Scientist: The target is a DsrE family protein from Bacteroidota, possibly a single domain of it.
Target sequence: MKKLVLFIALLLGCMFQTQAQALAQPEYNDPDKPTTIGIIISTNDEETIWNVMRFANYSIEWGNKVSIFLLGKGVEIEGLSQTNKDIKEQVDKYLDLDGTIYGCQVCFQSRKQTNKICKLGCIQDMYDVVKKNKVVLTF
Starting binder, a nanobody numbered sequentially along the chain: QVQLQESGGGLVQPGGSLRLSCAASGTVVEYRTMGWYRQAPGKERELVASITADEKLKYAESVEGRFTISRDNVKNTLYLQMNSLKPEDTAMYYCRDFPRNSWGQGTQVTVSS

A model of the two together, with the target as the first chain:
Amino acid sequence: MKKLVLFIALLLGCMFQTQAQALAQPEYNDPDKPTTIGIIISTNDEETIWNVMRFANYSIEWGNKVSIFLLGKGVEIEGLSQTNKDIKEQVDKYLDLDGTIYGCQVCFQSRKQTNKICKLGCIQDMYDVVKKNKVVLTF
Amino acid sequence: QVQLQESGGGLVQPGGSLRLSCAASGTVVEYRTMGWYRQAPGKERELVASITADEKLKYAESVEGRFTISRDNVKNTLYLQMNSLKPEDTAMYYCRDFPRNSWGQGTQVTVSS
Repeated sequence: MKKLVLFIALLLGCMFQTQAQALAQPEYNDPDKPTTIGIIISTNDEETIWNVMRFANYSIEWGNKVSIFLLGKGVEIEGLSQTNKDIKEQVDKYLDLDGTIYGCQVCFQSRKQTNKICKLGCIQDMYDVVKKNKVVLTF
Repeated sequence: QVQLQESGGGLVQPGGSLRLSCAASGTVVEYRTMGWYRQAPGKERELVASITADEKLKYAESVEGRFTISRDNVKNTLYLQMNSLKPEDTAMYYCRDFPRNSWGQGTQVTVSS
């Protein structure tokens, strides 16, 4: 009985490993497979913000899930979109694509700044953007 | 290289229905924002419907409630179900892969009595 049980366990173990490897390999090796991208924006530089938003929108069109957290000076994107039509266009597109965007609540409050574009977030939301995404970019 | 092949167009009476298909290769319909556009004679090409990877749907106001965009990920094919067709829907219909800005050759839809 012990030798038969060990033999069956080895056969089952080999079968399981083969199935798991076959199911996982195409996903890991497909460069066109969508991924998850976290973006932290901490700058108010208009050229940088414009290009980051273009990248975010392009990434969504490729099927990636994108999450943005606005930190520090990054919360100023709301005001910049009021005076820079190119930034406004990209921000509006991001929202139309249901892109996720959070803003640092303390950073908005300390600036007495209005917010029409993002969910107000806390440190937990920033942690989630970093922890739950396979690729994280900071600007 | 992306290749998109539309089919399913034709002549139909007002109130009728058609289902357009777009067979795709070189792209993965499940993973991409895809859409249908149309161009009537003398008009600019206009968005009819789009679908994102997360299945966010968008429709032109003129077709909402009558048209349905969908996809079959196994067949790698995009669809447009067109119900309650009107003469104003007469146009060449194109499939588009948004990130590569790739277009099919089009399929003609003609709605007349």
Nothing we discuss here has been measured in a lab; the structures and the effects on binding are all computed.

Scientist: Take Y31T. Y31 is in CDR1, the binder's first variable loop. Its ring rests against the target's K33 and P34, and its backbone hydrogen-bonds to the backbone of the target's G63. Is binding predicted to be tighter or looser after the mutation?

Colleague: Looser, by a plain margin, so the starting design remains the baseline. The model can't settle on a way for the T31 variant to dock, so there are no new contacts to trust. My inference is that threonine is too small to replace the broad aromatic surface that tyrosine lays over K33 and P34.

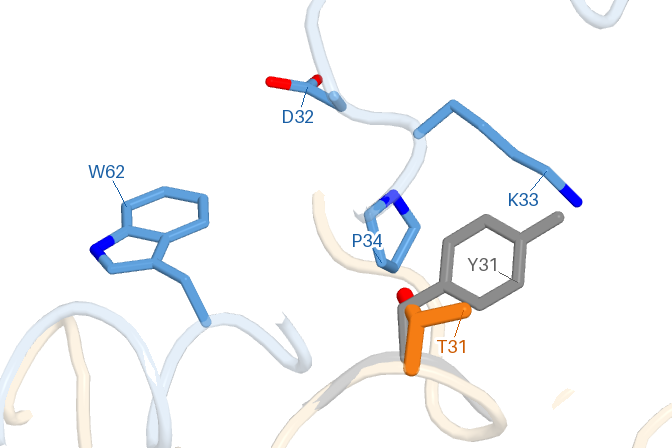
Y31T, with the variant laid onto the earlier design's pose: the old side chain is gray, the new one orange, and the target's D32, K33, P34 and W62 are blue. The close-ups each come from a single predicted structure, whose polar contacts are dashed; only those that persist from model to model count as bonds in the text.

Scientist: Now T33L, also in CDR1. T33 sits against the target's E61 and shares a backbone-to-backbone hydrogen bond with it. What is the expected affinity change for this variant?

Colleague: An increase, and a clear one. T33L is carried forward, so the baseline now has L33. The backbone bond to E61 survives, as it can when only the side chain changes, and L33 still lies against E61. What's new is contact with the target's L97. The likely reason is that leucine offers L97 a larger, fully nonpolar partner.

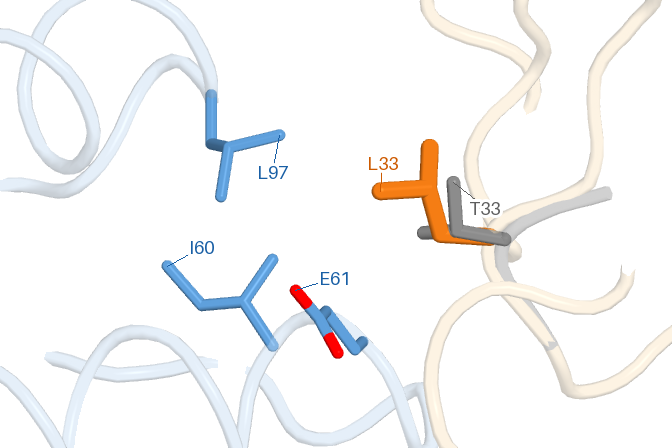
T33L beside the target's I60, E61 and L97.

Scientist: On to CDR3, the third loop, and P99Y. P99 nestles against the target's E61 and W62. Say whether the mutation is predicted to hurt or help binding.

Colleague: It hurts, and badly. The L33 design stays as the baseline. No reliable docked arrangement comes out for Y99, so I can't say what the tyrosine would touch. One possibility is bulk: tyrosine is much larger than proline, and the space beside E61 and W62 may not accommodate it.

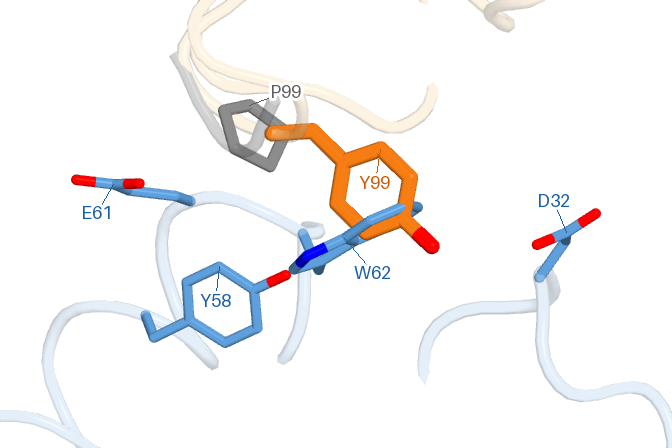
P99Y, with the variant laid onto the earlier design's pose, near the target's D32, Y58, E61 and W62.

Scientist: Back to position 33, with L33H. In the baseline, L33 touches the target's E61 and L97 and keeps the backbone hydrogen bond to E61. Is it true that this mutation would leave predicted binding unaffected?

Colleague: No, binding is predicted to drop, and by a lot. L33 stays. The model offers no trustworthy placement for the H33 variant, so its contacts are unknown. Histidine is more polar than leucine, so it is probably a poorer match for the nonpolar side chain of L97.

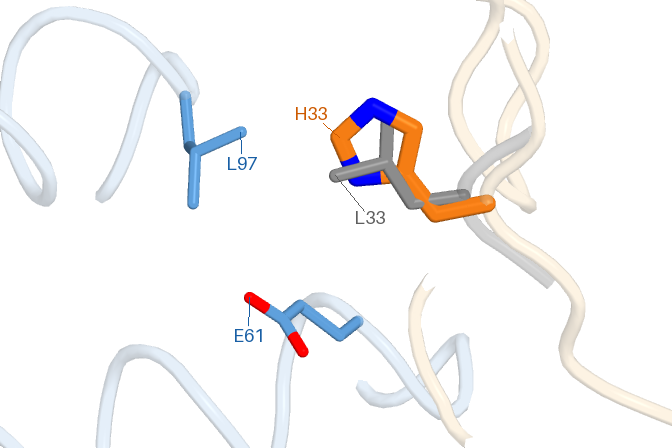
L33H, with the variant laid onto the earlier design's pose, beside the target's E61 and L97.

Scientist: Next, K58R in CDR2, the second loop. K58 lies along the target's D96 and forms a salt bridge with it. Assume the mutation were introduced. Is binding to the target predicted to drop?

Colleague: Yes, it's predicted to drop sharply, and the baseline keeps K58. Again the model commits to no docked position, so we can't see whether R58 would still reach D96. Charge alone doesn't account for this, since arginine is positive too. The contacts leave the result unexplained.

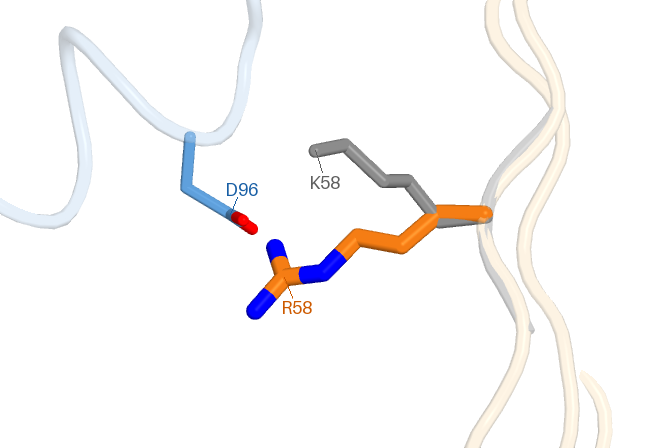
K58R, with the variant laid onto the earlier design's pose, beside the target's D96.

Scientist: What about Y31E? In the current baseline, Y31 leans on the target's P34, and its backbone still bonds to that of G63. Tighter or looser predicted binding?

Colleague: Much looser, according to the prediction. Y31 stays in the baseline. The docking of the E31 variant is too uncertain to read contacts from. Glutamate replaces an aromatic ring with a negative charge, which is probably a poor trade next to a proline, and the target's D32 is close by with a negative charge of its own.

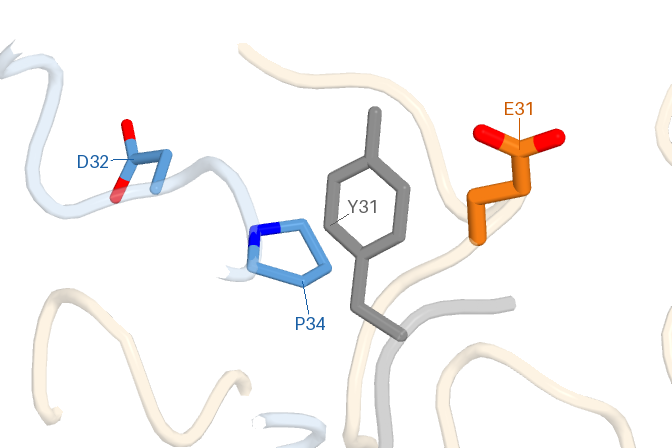
Y31E near the target's D32 and P34.

Scientist: Then Y31F, a gentler change at the same position. The starting contacts are the same: P34 through the side chain and G63 through the backbone. What is the expected affinity change?

Colleague: A decrease, and a large one, so the baseline doesn't move. There is no dependable pose for F31 either. Phenylalanine keeps the ring and loses only the hydroxyl, so the hydroxyl may matter here, though without a pose we can't see how.

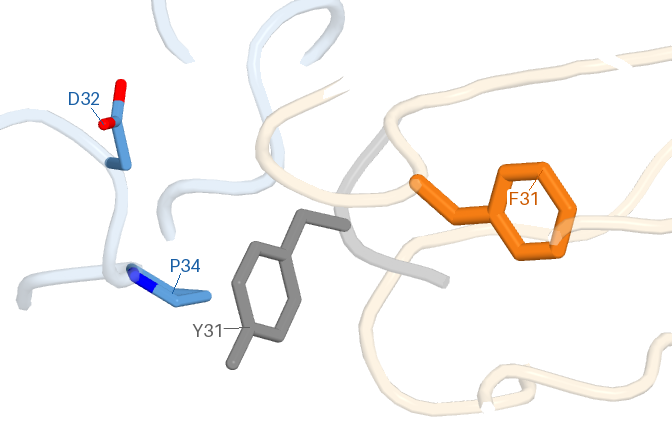
Y31F near the target's D32 and P34.

Scientist: R32Y, then. In CDR1, the side chain of the binder's R32 hydrogen-bonds to the backbone of the target's D32 and W62, forms a salt bridge with D32 and lies against W62. Is the mutation predicted to hurt or help?

Colleague: It's predicted to hurt, by a plain margin. R32 stays in the baseline. The model is unsure where the Y32 variant would sit, so new contacts can't be described. Tyrosine could still offer a ring to W62, but it has no positive charge for the target's D32, and that loss is the likeliest reason.

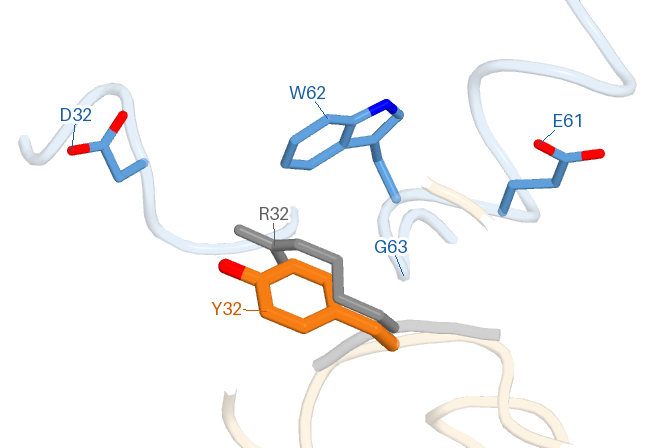
R32Y near the target's D32, E61, W62 and G63.

Scientist: D54W brings us to CDR2. D54 has only a marginal contact with the target's K65. Is it true that the mutation would leave predicted binding unaffected?

Colleague: No, binding is predicted to rise, again by a clear margin. The baseline now carries L33 and W54. The tryptophan settles against K65, where the aspartate had little hold. The probable reason is surface: tryptophan's large aromatic side chain can cover the lysine in a way that short D54 did not.

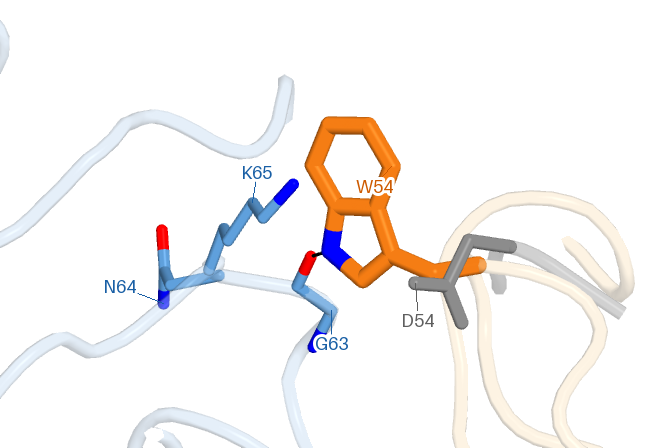
D54W near the target's G63, N64 and K65.

Scientist: With W54 in place, consider L33T, which restores the starting residue at position 33. L33 touches the target's E61 and L97 and has its backbone bond to E61. Assume the mutation were introduced. Is binding predicted to drop?

Colleague: Yes, a plain drop is predicted, and L33 is kept. T33 retains the backbone bond and the contact with E61 but loses L97. The binder's R32 also picks up contact with the target's D32, which evidently doesn't compensate. This mirrors the T33L result, and the missing nonpolar contact with L97 is again the likely cause.

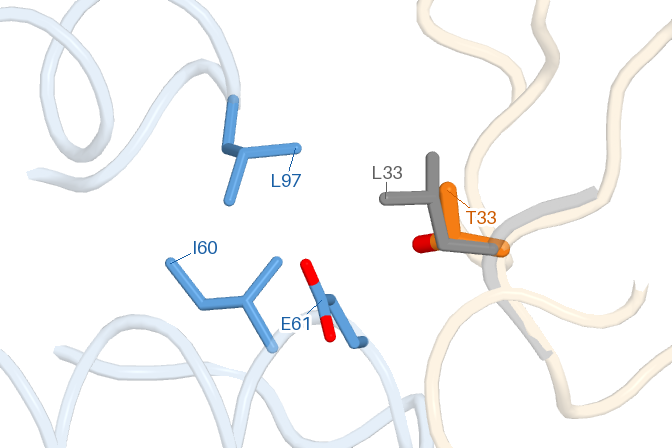
L33T beside the target's I60, E61 and L97.

Scientist: Let's revisit Y31F, this time on the baseline with W54. Here Y31 touches the target's K33 as well as P34, and its backbone bonds to that of G63. Is predicted binding tighter or looser?

Colleague: Much looser, as before, and Y31 stays. This time there are contacts to read. F31 still meets P34, but the contact with K33 and the backbone bond to G63 are gone, and R32 no longer hydrogen-bonds to the backbone of W62. In CDR2, K56 gains a salt bridge with the target's D98, and K58 gains a hydrogen bond to the backbone of D96. The losses around CDR1 seem to outweigh those gains, so losing one hydroxyl may disturb more than its own position.

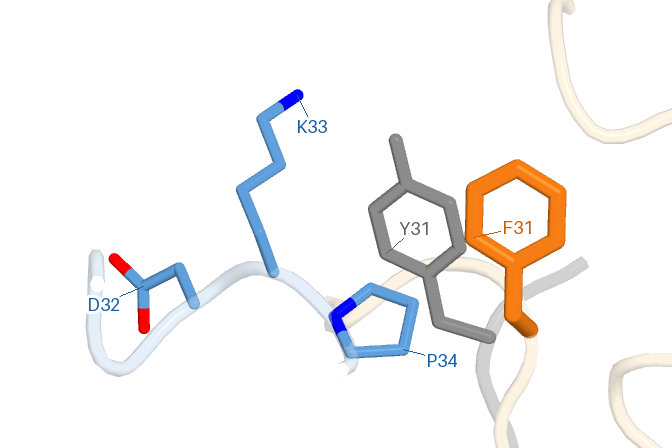
Y31F, on the design with W54, near the target's D32, K33 and P34.

Scientist: R32E next. The arginine's side chain hydrogen-bonds to the backbone of the target's D32 and W62 and rests against W62. What is the expected affinity change?

Colleague: A decrease, and a large one, leaving the baseline as it was. The E32 variant has no pose worth interpreting. The mutation swaps a positive charge for a negative one close to the target's D32, so repulsion is the likely problem. That fits with R32Y, where the positive charge was simply removed.

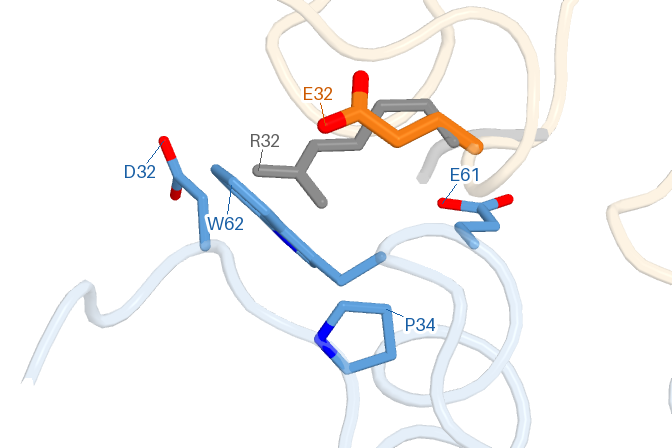
R32E near the target's D32, P34, E61 and W62.

Scientist: In CDR3, F98I. F98 lies against the target's E61. Say whether this one is predicted to hurt or help.

Colleague: It's predicted to hurt, by a plain margin, so F98 stays. I98 keeps no lasting contact with the target. Isoleucine is nonpolar too, but it is smaller and has no aromatic ring, so it probably can't cover E61 as phenylalanine does.

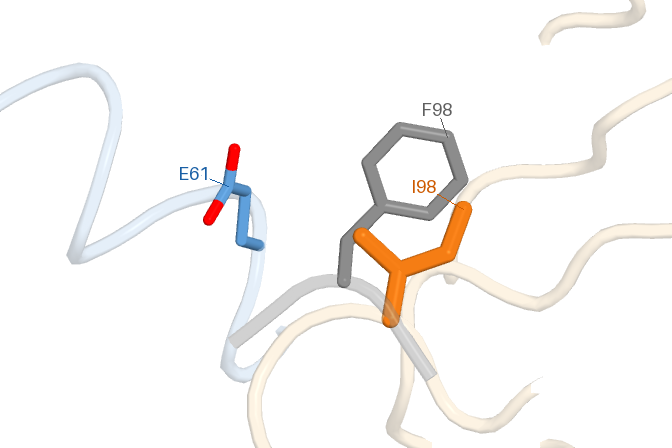
F98I near the target's E61.

Scientist: And L33F? That keeps position 33 nonpolar but makes it aromatic. L33 currently touches E61 and L97 and holds the backbone bond to E61. Is it true that predicted binding would be unaffected?

Colleague: No, it's predicted to drop a long way. L33 remains. Oddly, F33 keeps every one of those contacts, and elsewhere K56 gains a salt bridge with the target's D98 while K58 gains a hydrogen bond to the backbone of D96. On contacts alone it looks at least as good, so they don't explain the result.

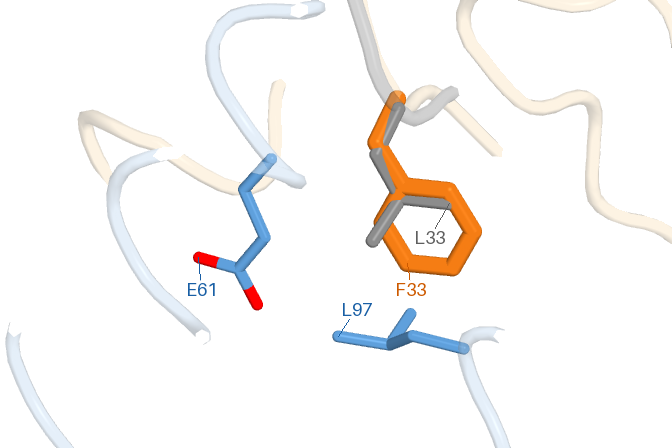
L33F beside the target's E61 and L97.

Scientist: Then L33V, a smaller nonpolar side chain replacing the same leucine, with the same contacts at the outset. Assume it were introduced. Is binding predicted to drop?

Colleague: Yes, by a plain margin, and the baseline holds. V33 keeps the backbone bond to E61, still touches E61 and L97, and even adds the target's I60. The contact list doesn't account for the loss here either. Valine is a little smaller than leucine, so it may simply fill the space less well, but that's a guess.

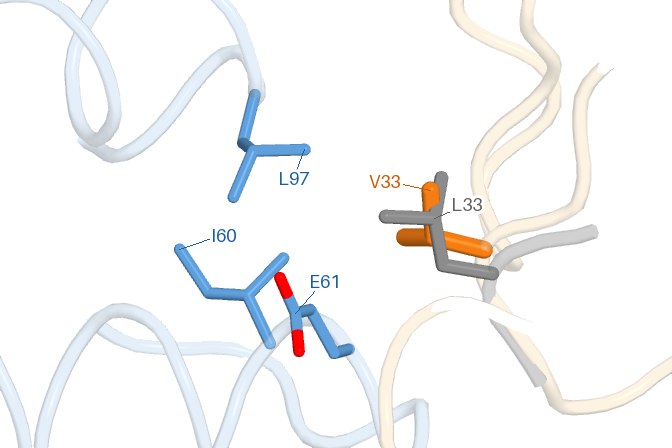
L33V beside the target's I60, E61 and L97.

Scientist: K56W is in CDR2, two positions along from W54. K56 sits against the target's D98. Is predicted binding tighter or looser?

Colleague: Tighter, by a clear margin. The mutation is carried forward, so the baseline now has L33, W54 and W56. W56 still meets D98 and also reaches L97. Around it, W54 gains contact with D98 and a hydrogen bond to it, and K58 now lies against D96. Giving up a positive charge beside an aspartate might look costly, but tryptophan's large nonpolar surface probably repays it at L97.

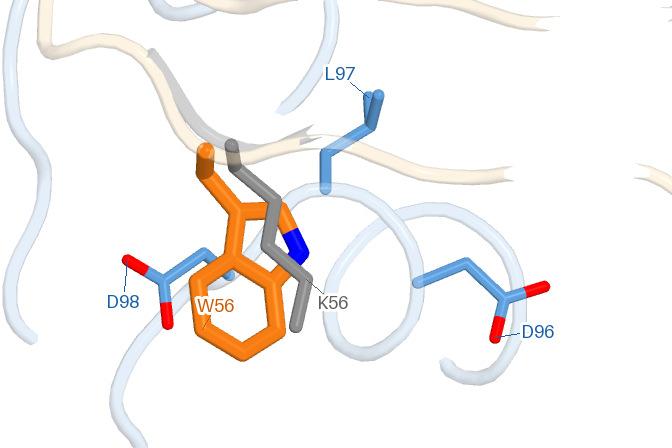
K56W near the target's D96, L97 and D98.

Scientist: Between those two tryptophans is E55, which has no lasting contact with the target. What is the expected affinity change for E55D?

Colleague: None to speak of, so the baseline keeps E55. D55 doesn't hold on to the target either. The mutation preserves the negative charge and shortens the side chain slightly, at a position that isn't in steady contact, so a level result is unsurprising.

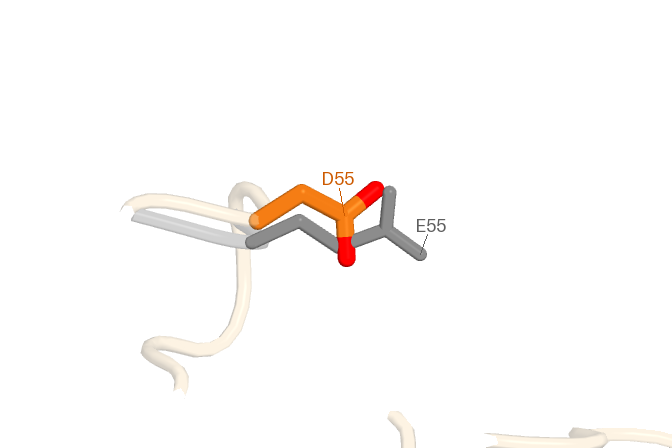
E55D, at a position with no target residue close enough to be drawn.

Scientist: Finally N101D, in CDR3. N101 has no steady contact with the target. Is it predicted to hurt or help?

Colleague: Neither; predicted binding stays about level, and N101 is kept. D101 makes no steady contact of its own, although W56 does pick up the target's D96. The new negative charge probably matters little because it sits away from the target.

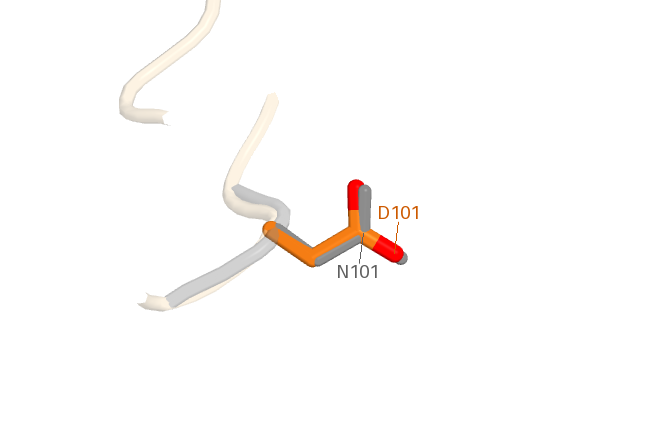
N101D, at a position with no target residue close enough to be drawn.

Scientist: So which design comes out on top?

Colleague: The one with T33L, D54W and K56W together. It is predicted to bind far better than the starting nanobody, and its modelled interface is a confident one.
Final sequence: QVQLQESGGGLVQPGGSLRLSCAASGTVVEYRLMGWYRQAPGKERELVASITAWEWLKYAESVEGRFTISRDNVKNTLYLQMNSLKPEDTAMYYCRDFPRNSWGQGTQVTVSS

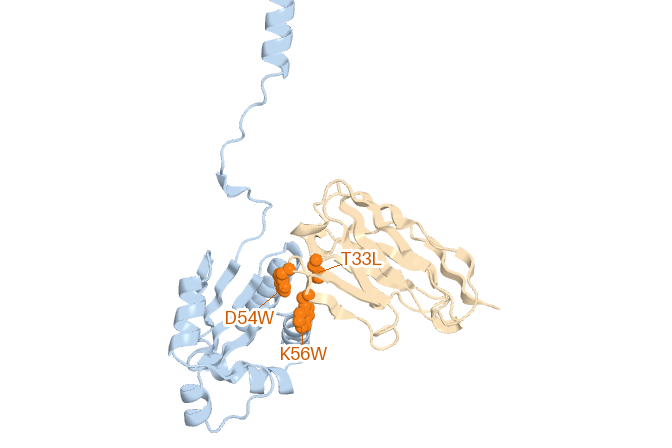
The whole final complex, with the target pale blue, the binder pale orange, and the side chains that differ from the start shown as orange spheres.

Scientist: What does this target want from a binder, then?

Colleague: The predictions favor a mix of nonpolar, aromatic and positively charged side chains, each in its own place. In CDR1, keep tyrosine at 31, over the target's K33 and P34; threonine, glutamate and phenylalanine all lose out there. Keep arginine at 32, where a positive charge suits the target's D32 and the side chain also covers W62. Avoid a neutral residue there, and a negative one even more. Position 33 wants leucine, facing E61 and L97. Threonine and histidine are too polar, but valine and phenylalanine also fall short, so being nonpolar isn't enough.

Scientist: And the other two loops?

Colleague: In CDR2, tryptophan is favored at 54 and 56. In the final model W54 covers I60, N64, K65 and D98, while W56 covers L97 and D98. Keep lysine at 58, paired with D96; even arginine is predicted to be much worse, for reasons we can't see. In CDR3, keep phenylalanine at 98 against E61 and proline at 99 against E61 and W62, and avoid shrinking the first to isoleucine or enlarging the second to tyrosine. A53 touches G63 and R100 touches W62, but neither was varied, so their importance is open. Positions 55 and 101 tolerate the small changes tried, which makes them unpromising places to look for gains.

Scientist: Is there a broader lesson?

Colleague: Contacts are a guide, not a verdict. Both tryptophans and L33 came with added contacts and better predictions, yet L33F and L33V kept their contacts and were still predicted to bind less well.